The target is a small protein annotated as a transporter from Pseudomonadota, possibly one domain of a larger whole. Its binding site combines a loop with neighbouring helices and offers hydrophobic, polar and charged side chains.

Target sequence: MSTPETPPPAPPASKPTQPRNPLHGVTLEAMVVGLADYFGWDELGQQIPIRCFQIDPSVGSSLKFLRKTPWAREKVESLYLFMLRDQRRNAQD

Starting nanobody, numbered sequentially along the chain: QVQLVESGGGLVQAGGSLRLSCAASGSISSIKYMGWYRQAPGKQRELVAAIGTDEPPYYADSVKGRFTLSRDNAKNTVYLQMNSLKPEDTAVYYCNVLAGGDYWGQGTQVTVSS

Computed backbone of the complex, before any changes:
């Protein structure tokens, strides 16, 4: 792979989140596990290009960084919502 | 829906300075994050600096003390002041904005010659 894809596919910019958090009850750990399972660590590190997803990634090391880093959690939440919409659309086919 | 205009890249000698700008416009509801990433040929894109809503800027270890990120909320613009530039800073720099969606700029080339 000579060049990673940037920017990512059109994220869900056209459908804003509801006033209440649609991720209510979803732990940060569940989001990271879900993203890693859906994308794989390599693609996750391309979608969110931060060190904890790119260099020796693991759920544990990612949680350490994300718990301290509110902007990174926002990016994780945004991608997780995109993933859920993509999964729902594919499941209805 | 959101347009990003990047500027300020170019060619500079090692030890020099550049200032990158990224202005967001369009249907902007609430900006949760603005930041800069970079990608050198043959390498993964990496975070350089980022700023959220109520926190100090975050910097990659490789740029701490040399780069300064600032944000002008009235203009929806983020600036990256890059001082003491090194050849290893050579890359395409991408602006990234999270504002109801995740938006990326087209990239601006920064080249640091020795």
């Amino acid at each position: 792979m000579s060049t990673p894809e940037t920017p990512p596919p059109a994220p869900p910019a056209s459908k804003p989140t509801q006033p209440r958090n649609p991720l209510h009850g979803v732990t940060l750990e569940a989001m990271v596990v879900g993203l890693a399972d859906y994308f794989g660590w390599d693609e996750l590190g391309q979608q969110i290009p931060i060190r904890c997803f790119q260099i020796d990634p693991s759920v544990g090391s990612s949680l350490k960084f994300l718990r301290k880093t509110p902007w990174a959690r926002e990016k994780v939440e945004s991608l997780y919502l995109f993933m859920l919409r993509d999964q729902r659309r594919n499941a209805q086919d | 829906q959101v347009q990003l205009v990047e500027s300020g890249g170019g060619l500079v000698q090692a030890g020099g300075s550049l200032r990158l700008s990224c202005a967001a416009s369009g249907s902007i509801s609430s900006i949760k994050y603005m930041g800069w990433y970079r990608q050198a040929p043959g390498k993964q894109r990496e975070l350089v600096a980022a700023i959220g809503t109520d926190e100090p800027p975050y910097y990659a270890d490789s740029v701490k003390g040399r780069f300064t990120l600032s944000r002008d909320n009235a203009k929806n613009t983020v600036y990256l002041q890059m001082n003491s530039l090194k050849p290893e800073d050579t890359a395409v720099y991408y602006c990234n904005v999270l504002a109801g969606g995740d938006y990326w700029g087209q990239g601006t080339q920064v080249t640091v010659s020795s």

The binder's framework residues Tyr37, Arg45, Leu47 and Trp104 gather around the target's Pro49, while CDR1 and CDR2 meet the target's Trp71 and CDR3 meets its Lys75. All structures and outcomes here are computed, and none has been measured. Each trial changes the template, the best design so far.

The first trial changes Asn96 to Ser and Asp102 to Asn, and the variant is predicted to bind far worse. In the template, these CDR3 residues hold the target's Lys75 by a hydrogen bond and a salt bridge. Shortening one and neutralising the other plausibly loosens that hold, though the variant has no reliable placement to inspect.

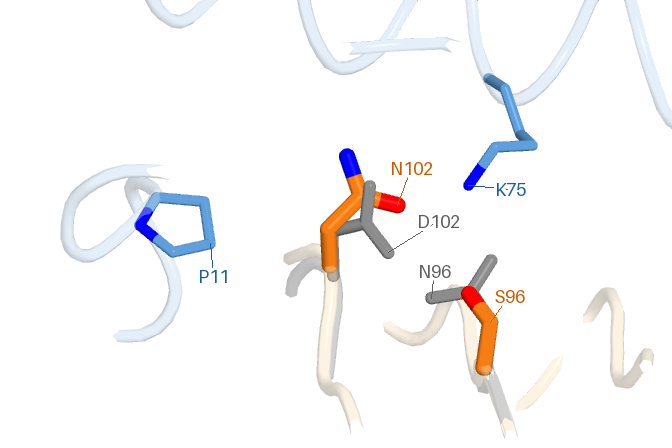
Asn96 to Ser and Asp102 to Asn near target Pro11 and Lys75, overlaid on the template's pose, with old side chains gray, new ones orange and target residues blue. Throughout, dashed lines are the polar contacts of just the one model drawn; a bond that most other predictions lack is treated as absent in the text.

Tyr33 to Phe with Gly52 to Leu scores below the template. Tyr33, in CDR1, lies against the target's Trp71 and Lys75, while Gly52, in CDR2, only grazes Trp71. One change removes a hydroxyl and the other adds bulk; with the binding mode now uncertain, either could be responsible.

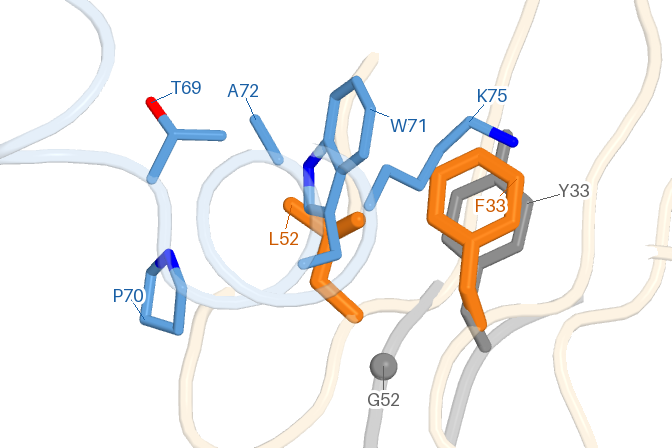
Tyr33 to Phe and Gly52 to Leu by target Trp71 and Lys75, on the template's pose.

Pairing Tyr33 to Phe with Glu55 to His gives much worse predicted binding. Glu55, in CDR2, rests on the target's Pro70 and hydrogen-bonds to the backbone of Trp71. Histidine may not reproduce that bond, but the complex is poorly defined and the changes cannot be separated.

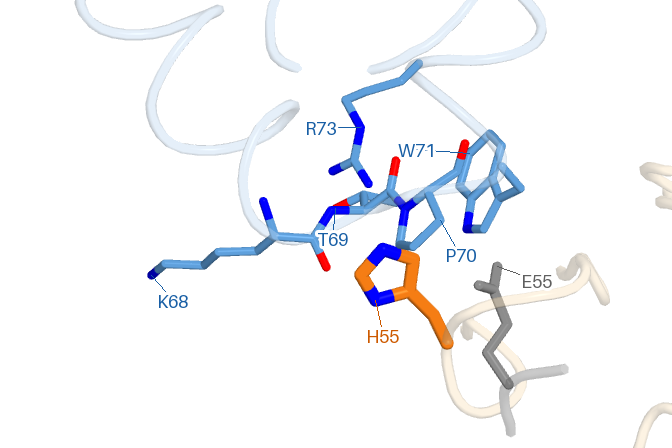
Glu55 to His near target Pro70 and Trp71, on the template's pose.

Gly52 to Val, alone, scores far below the template. No dependable complex emerges. A branched side chain may crowd the target's Trp71, or the loop may need glycine's backbone freedom.

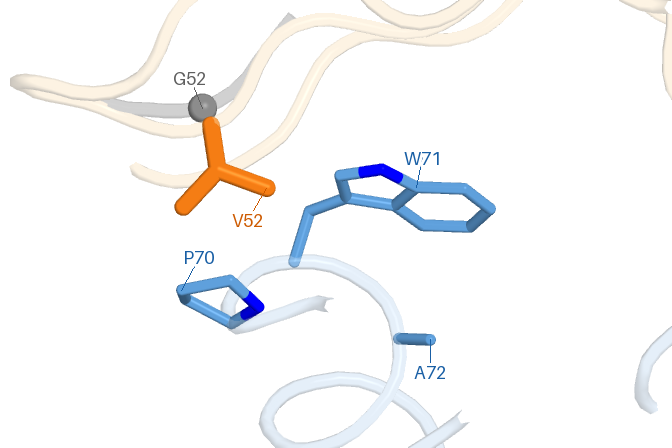
Gly52 to Val near target Pro70, Trp71 and Ala72, on the template's pose.

With Gly52 to Phe, the nanobody is predicted to bind worse. An aromatic ring could in principle stack with the target's Trp71, but the placement becomes uncertain, again suggesting little room here.

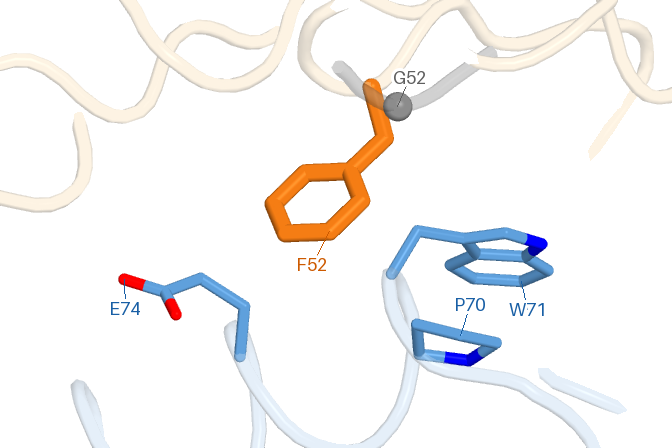
Gly52 to Phe with target Pro70, Trp71 and Glu74.

Ala50 to Asn with Asp54 to Asn, both in CDR2, scores above the template and replaces it. The binder's residue 50 still touches the target's Trp71, and its residue 54 still has no lasting contact. The pose shifts: Tyr33 trades the target's Lys75 for Glu74, and Glu55 loses its bond to the Trp71 backbone. These contacts do not readily explain the gain.

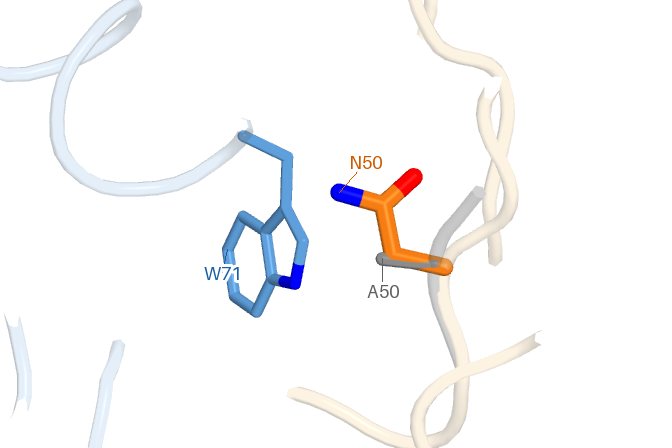
Ala50 to Asn beside target Trp71.

Next come Tyr33 to Arg and Leu98 to Tyr, which together are predicted to bind much worse. Tyr33 had leaned on the target's Trp71 and Glu74, and Leu98, in CDR3, on Glu74 and Lys75. Arginine might pair with Glu74, but no credible arrangement appears, and either new side chain could be a poor fit.

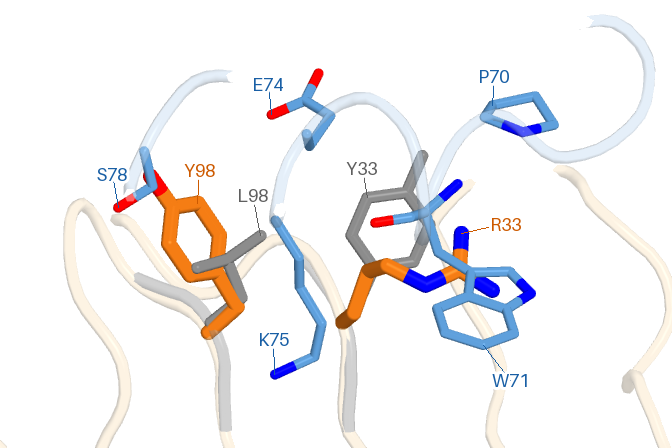
Tyr33 to Arg and Leu98 to Tyr by target Trp71, Glu74 and Lys75, on the template's pose.

On its own, Tyr33 to Phe scores far below the template. The ring keeps its contacts with the target's Trp71 and Glu74 and even reaches Pro70, so lost packing is not the explanation. Only the hydroxyl is gone, which suggests that this position benefits from a polar group.

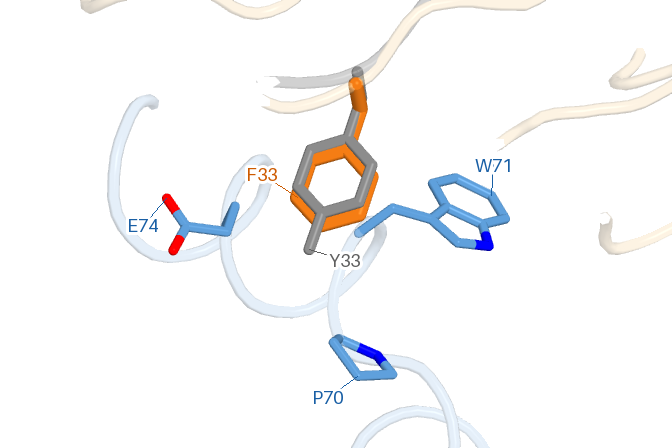
Tyr33 to Phe with target Pro70, Trp71 and Glu74.

The variant carrying Asn50 to Ala and Tyr58 to Glu is predicted to bind far worse. Ala50 maintains contact with the target's Trp71, but Glu58, in CDR2, only brushes it and loses Phe65, both of which the tyrosine covered. As the binder shifts, its Lys32 replaces Tyr33 against the target's Glu74. Putting a charge on an aromatic patch is the likelier cause.

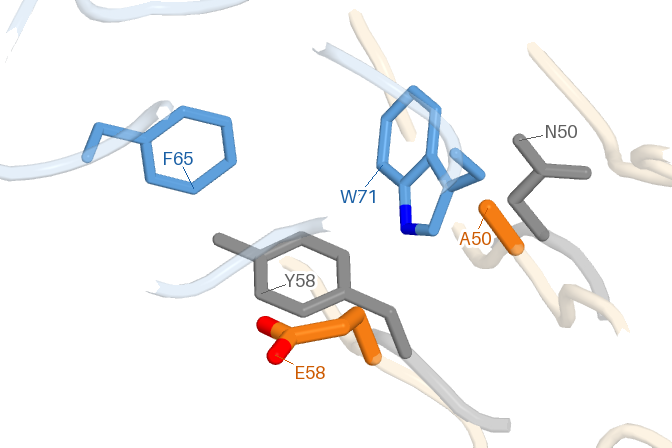
Asn50 to Ala and Tyr58 to Glu with target Phe65 and Trp71.

Ile28 to Ser with Asn50 to Ala scores above the template and is carried forward. Residue 28, in CDR1, makes no steady contact in either form. Ala50 sits against the target's Trp71, and Tyr33 returns from Glu74 to Lys75. Credit cannot be divided, but the earlier gain evidently does not need Asn50 to persist. The template now differs from the start by Ser28 and Asn54.

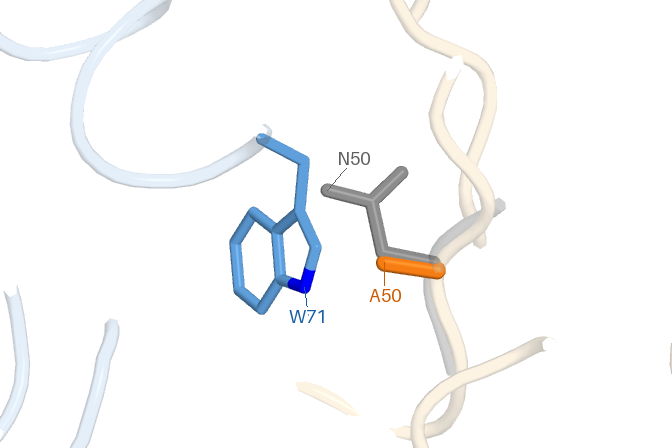
Asn50 to Ala beside target Trp71, with the old binder laid onto the new pose.

Gly52 to Phe, tried on this template, is predicted to bind much worse. Glycine's slight contact with the target's Trp71 again gives way to an ill-defined complex, so the intolerance holds in both backgrounds.

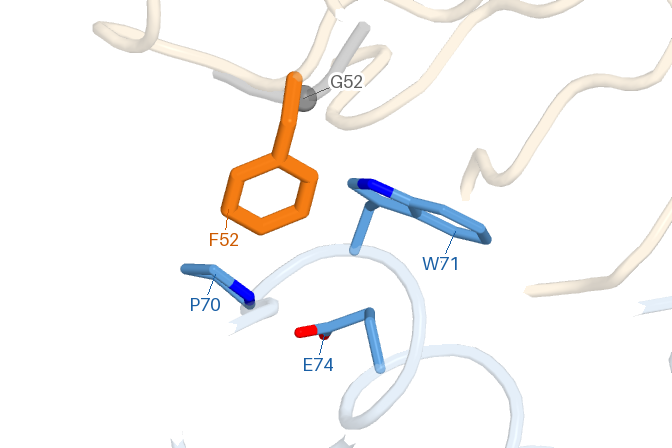
Gly52 to Phe near target Pro70, Trp71 and Glu74.

Tyr58 to His with Leu98 to Met scores below the template. Histidine still meets the target's Phe65 and Trp71, although with a smaller, more polar ring. Leu98 spans the target's Glu74, Lys75 and Ser78, whereas methionine keeps only Lys75, perhaps because an unbranched chain covers the helix less well. Both changes may contribute.

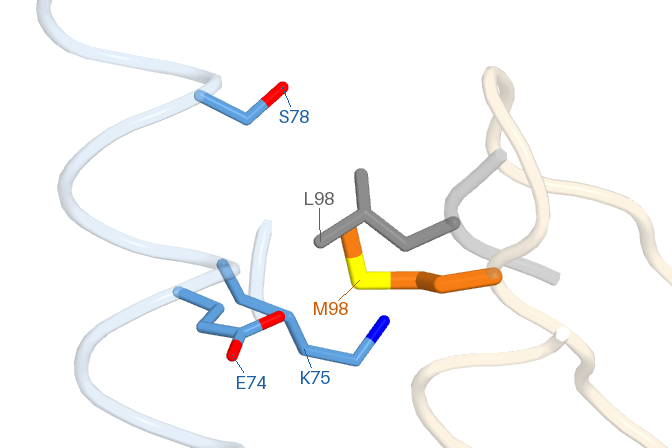
Leu98 to Met with target Glu74, Lys75 and Ser78.

Predicted binding is far worse for Tyr33 to Phe combined with Thr53 to Ile. Thr53, in CDR2, has no stable contact to lose, while Tyr33 lies on the target's Trp71 and Lys75. The variant cannot be placed with confidence, and the missing hydroxyl may be reason enough.

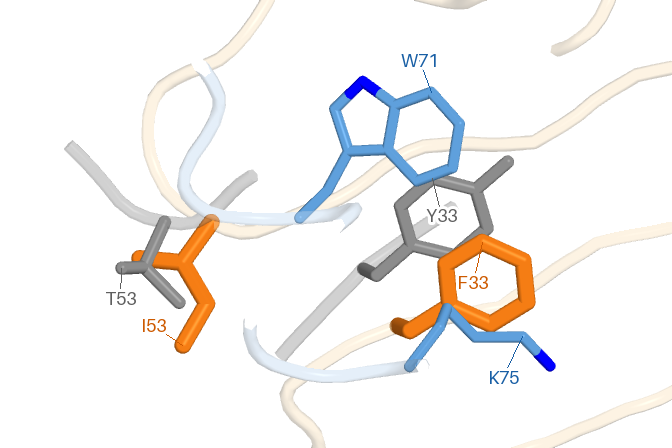
Tyr33 to Phe and Thr53 to Ile with target Trp71 and Lys75.

Tyr33 to Phe with Gly100 to Arg also scores far below the template. Gly100, in CDR3, does not steadily engage the target, and adding a positive charge there does not rescue Phe33. The binding mode is again unresolved.

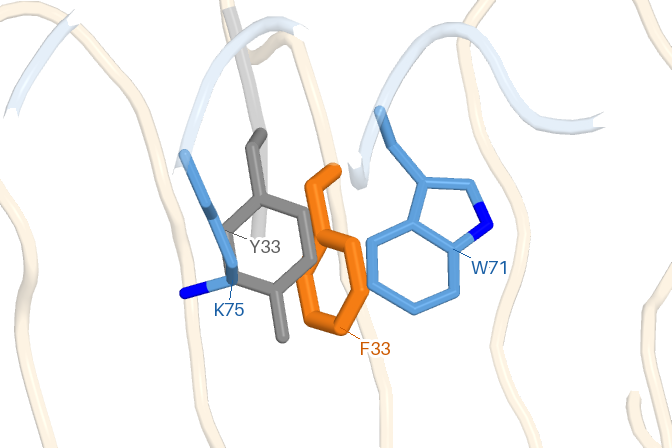
Tyr33 to Phe with target Trp71 and Lys75.

Changing Gly101 to Ile and Asp102 to Glu in CDR3 gives much worse predicted binding. Glutamate preserves the salt bridge to the target's Lys75, and residue 101 still makes no lasting contact, so the contacts leave the loss unexplained. A stiffer loop or a longer acid may be less favourable.

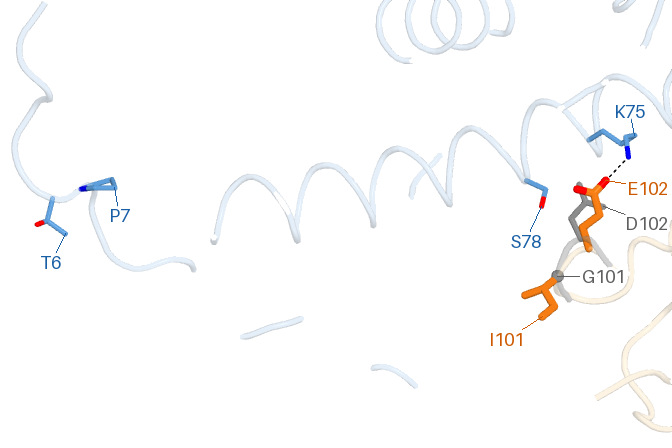
Gly101 to Ile and Asp102 to Glu with target Thr6, Pro7, Lys75 and Ser78.

Glu55 to Ile scores far below the template. In this template, Glu55 touches the target's Pro70 and Trp71 and has regained its hydrogen bond to the Trp71 backbone. Isoleucine's side chain cannot accept such a bond, which may be why no clear complex is modelled.

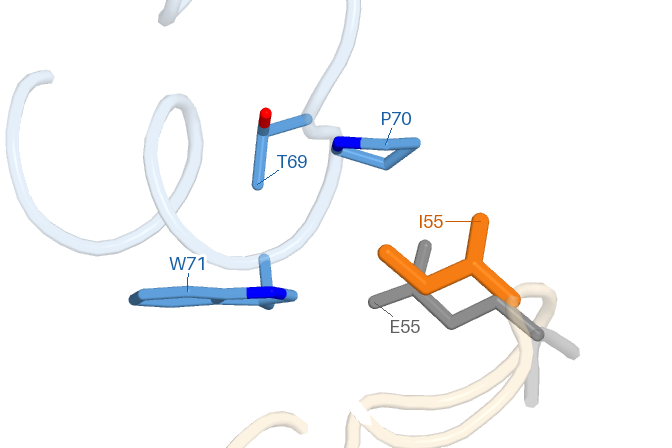
Glu55 to Ile near target Pro70 and Trp71, on the template's pose.

After Tyr58 to Leu, the nanobody is predicted to bind far worse. Its placement is uncertain even though leucine is hydrophobic. Together with the glutamate and histidine variants, this suggests that the target's Phe65 and Trp71 prefer a broad aromatic face.

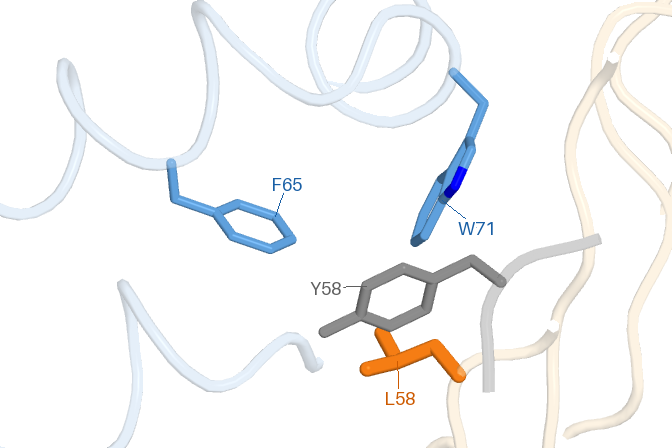
Tyr58 to Leu with target Phe65 and Trp71.

Gly52 to Leu with Leu98 to Val scores well below the template, a large loss. The nanobody adopts a different pose, in which Leu52 reaches the target's Pro49 and Trp71, and Val98 gains Trp71, keeps Glu74 and Lys75, and loses Ser78. The new contacts probably reflect displacement more than improved fit.

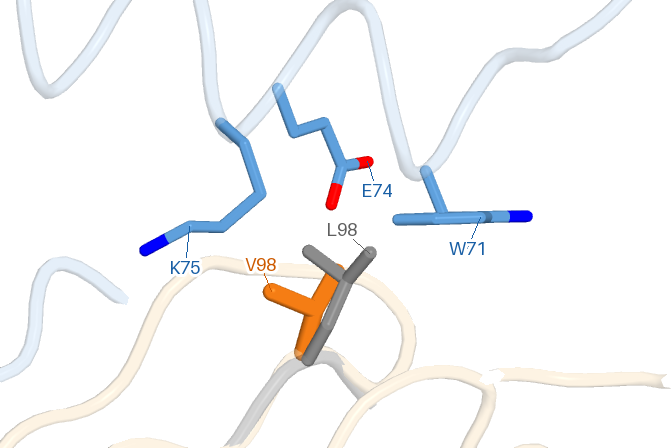
Leu98 to Val with target Trp71, Glu74 and Lys75, with the old binder laid onto the new pose.

Tyr33 to Asn is predicted to bind far better and becomes the template. Tyrosine lay against the target's Trp71 and Lys75. Asparagine gives up Lys75 but stays against Trp71, and it forms hydrogen bonds to the Trp71 backbone and to Glu74. A short amide, able both to donate and to accept, appears to suit these polar groups, which phenylalanine's ring cannot satisfy.

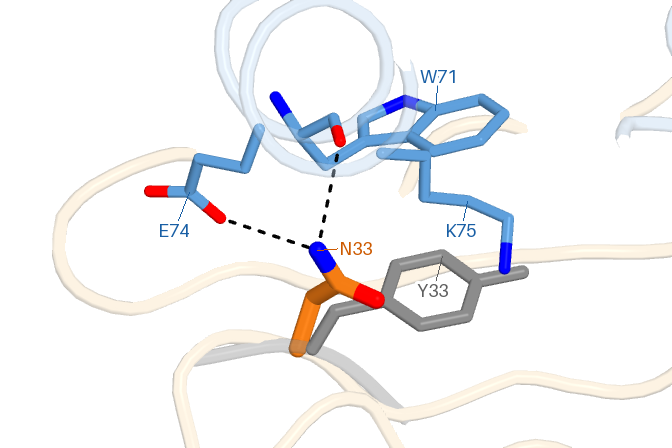
Tyr33 to Asn with target Trp71, Glu74 and Lys75.

This design is the best overall. It carries Ile28 to Ser, Tyr33 to Asn and Asp54 to Asn, scores far above the start and has a confidently modelled interface.

Final sequence: QVQLVESGGGLVQAGGSLRLSCAASGSSSSIKNMGWYRQAPGKQRELVAAIGTNEPPYYADSVKGRFTLSRDNAKNTVYLQMNSLKPEDTAVYYCNVLAGGDYWGQGTQVTVSS

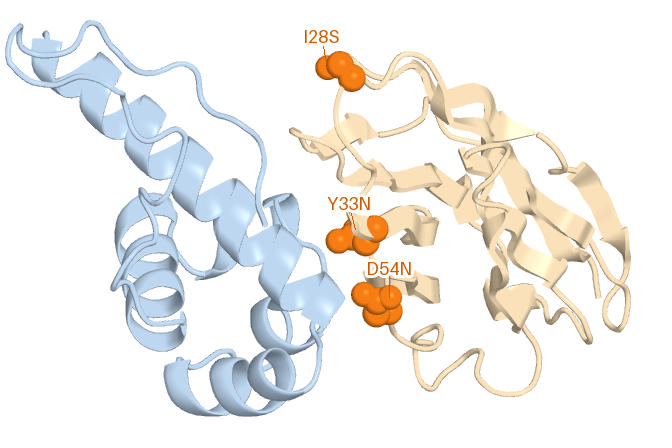
The final complex, with the target pale blue, the binder pale orange and side chains that differ from the start as orange spheres.

The predictions favour a binder that surrounds the target's Trp71 with a short hydrogen-bonding amide at 33, glutamate at 55 and tyrosine at 58, which also covers Phe65. Alanine fits at binder position 50, though asparagine is tolerated. In CDR3, they favour keeping Asn96 and Asp102 on the target's Lys75 and Leu98 along the helix, although these were only changed in pairs. The framework contacts with the target's Pro49 and Gln54, including backbone hydrogen bonds from Leu47 and Arg45, remain in the final design but were never varied. The models disfavour bulk in place of Gly52, phenylalanine at 33, isoleucine at 55 and loss of the large ring at 58. At this site, well-placed polar groups appear to be worth more than added hydrophobic surface.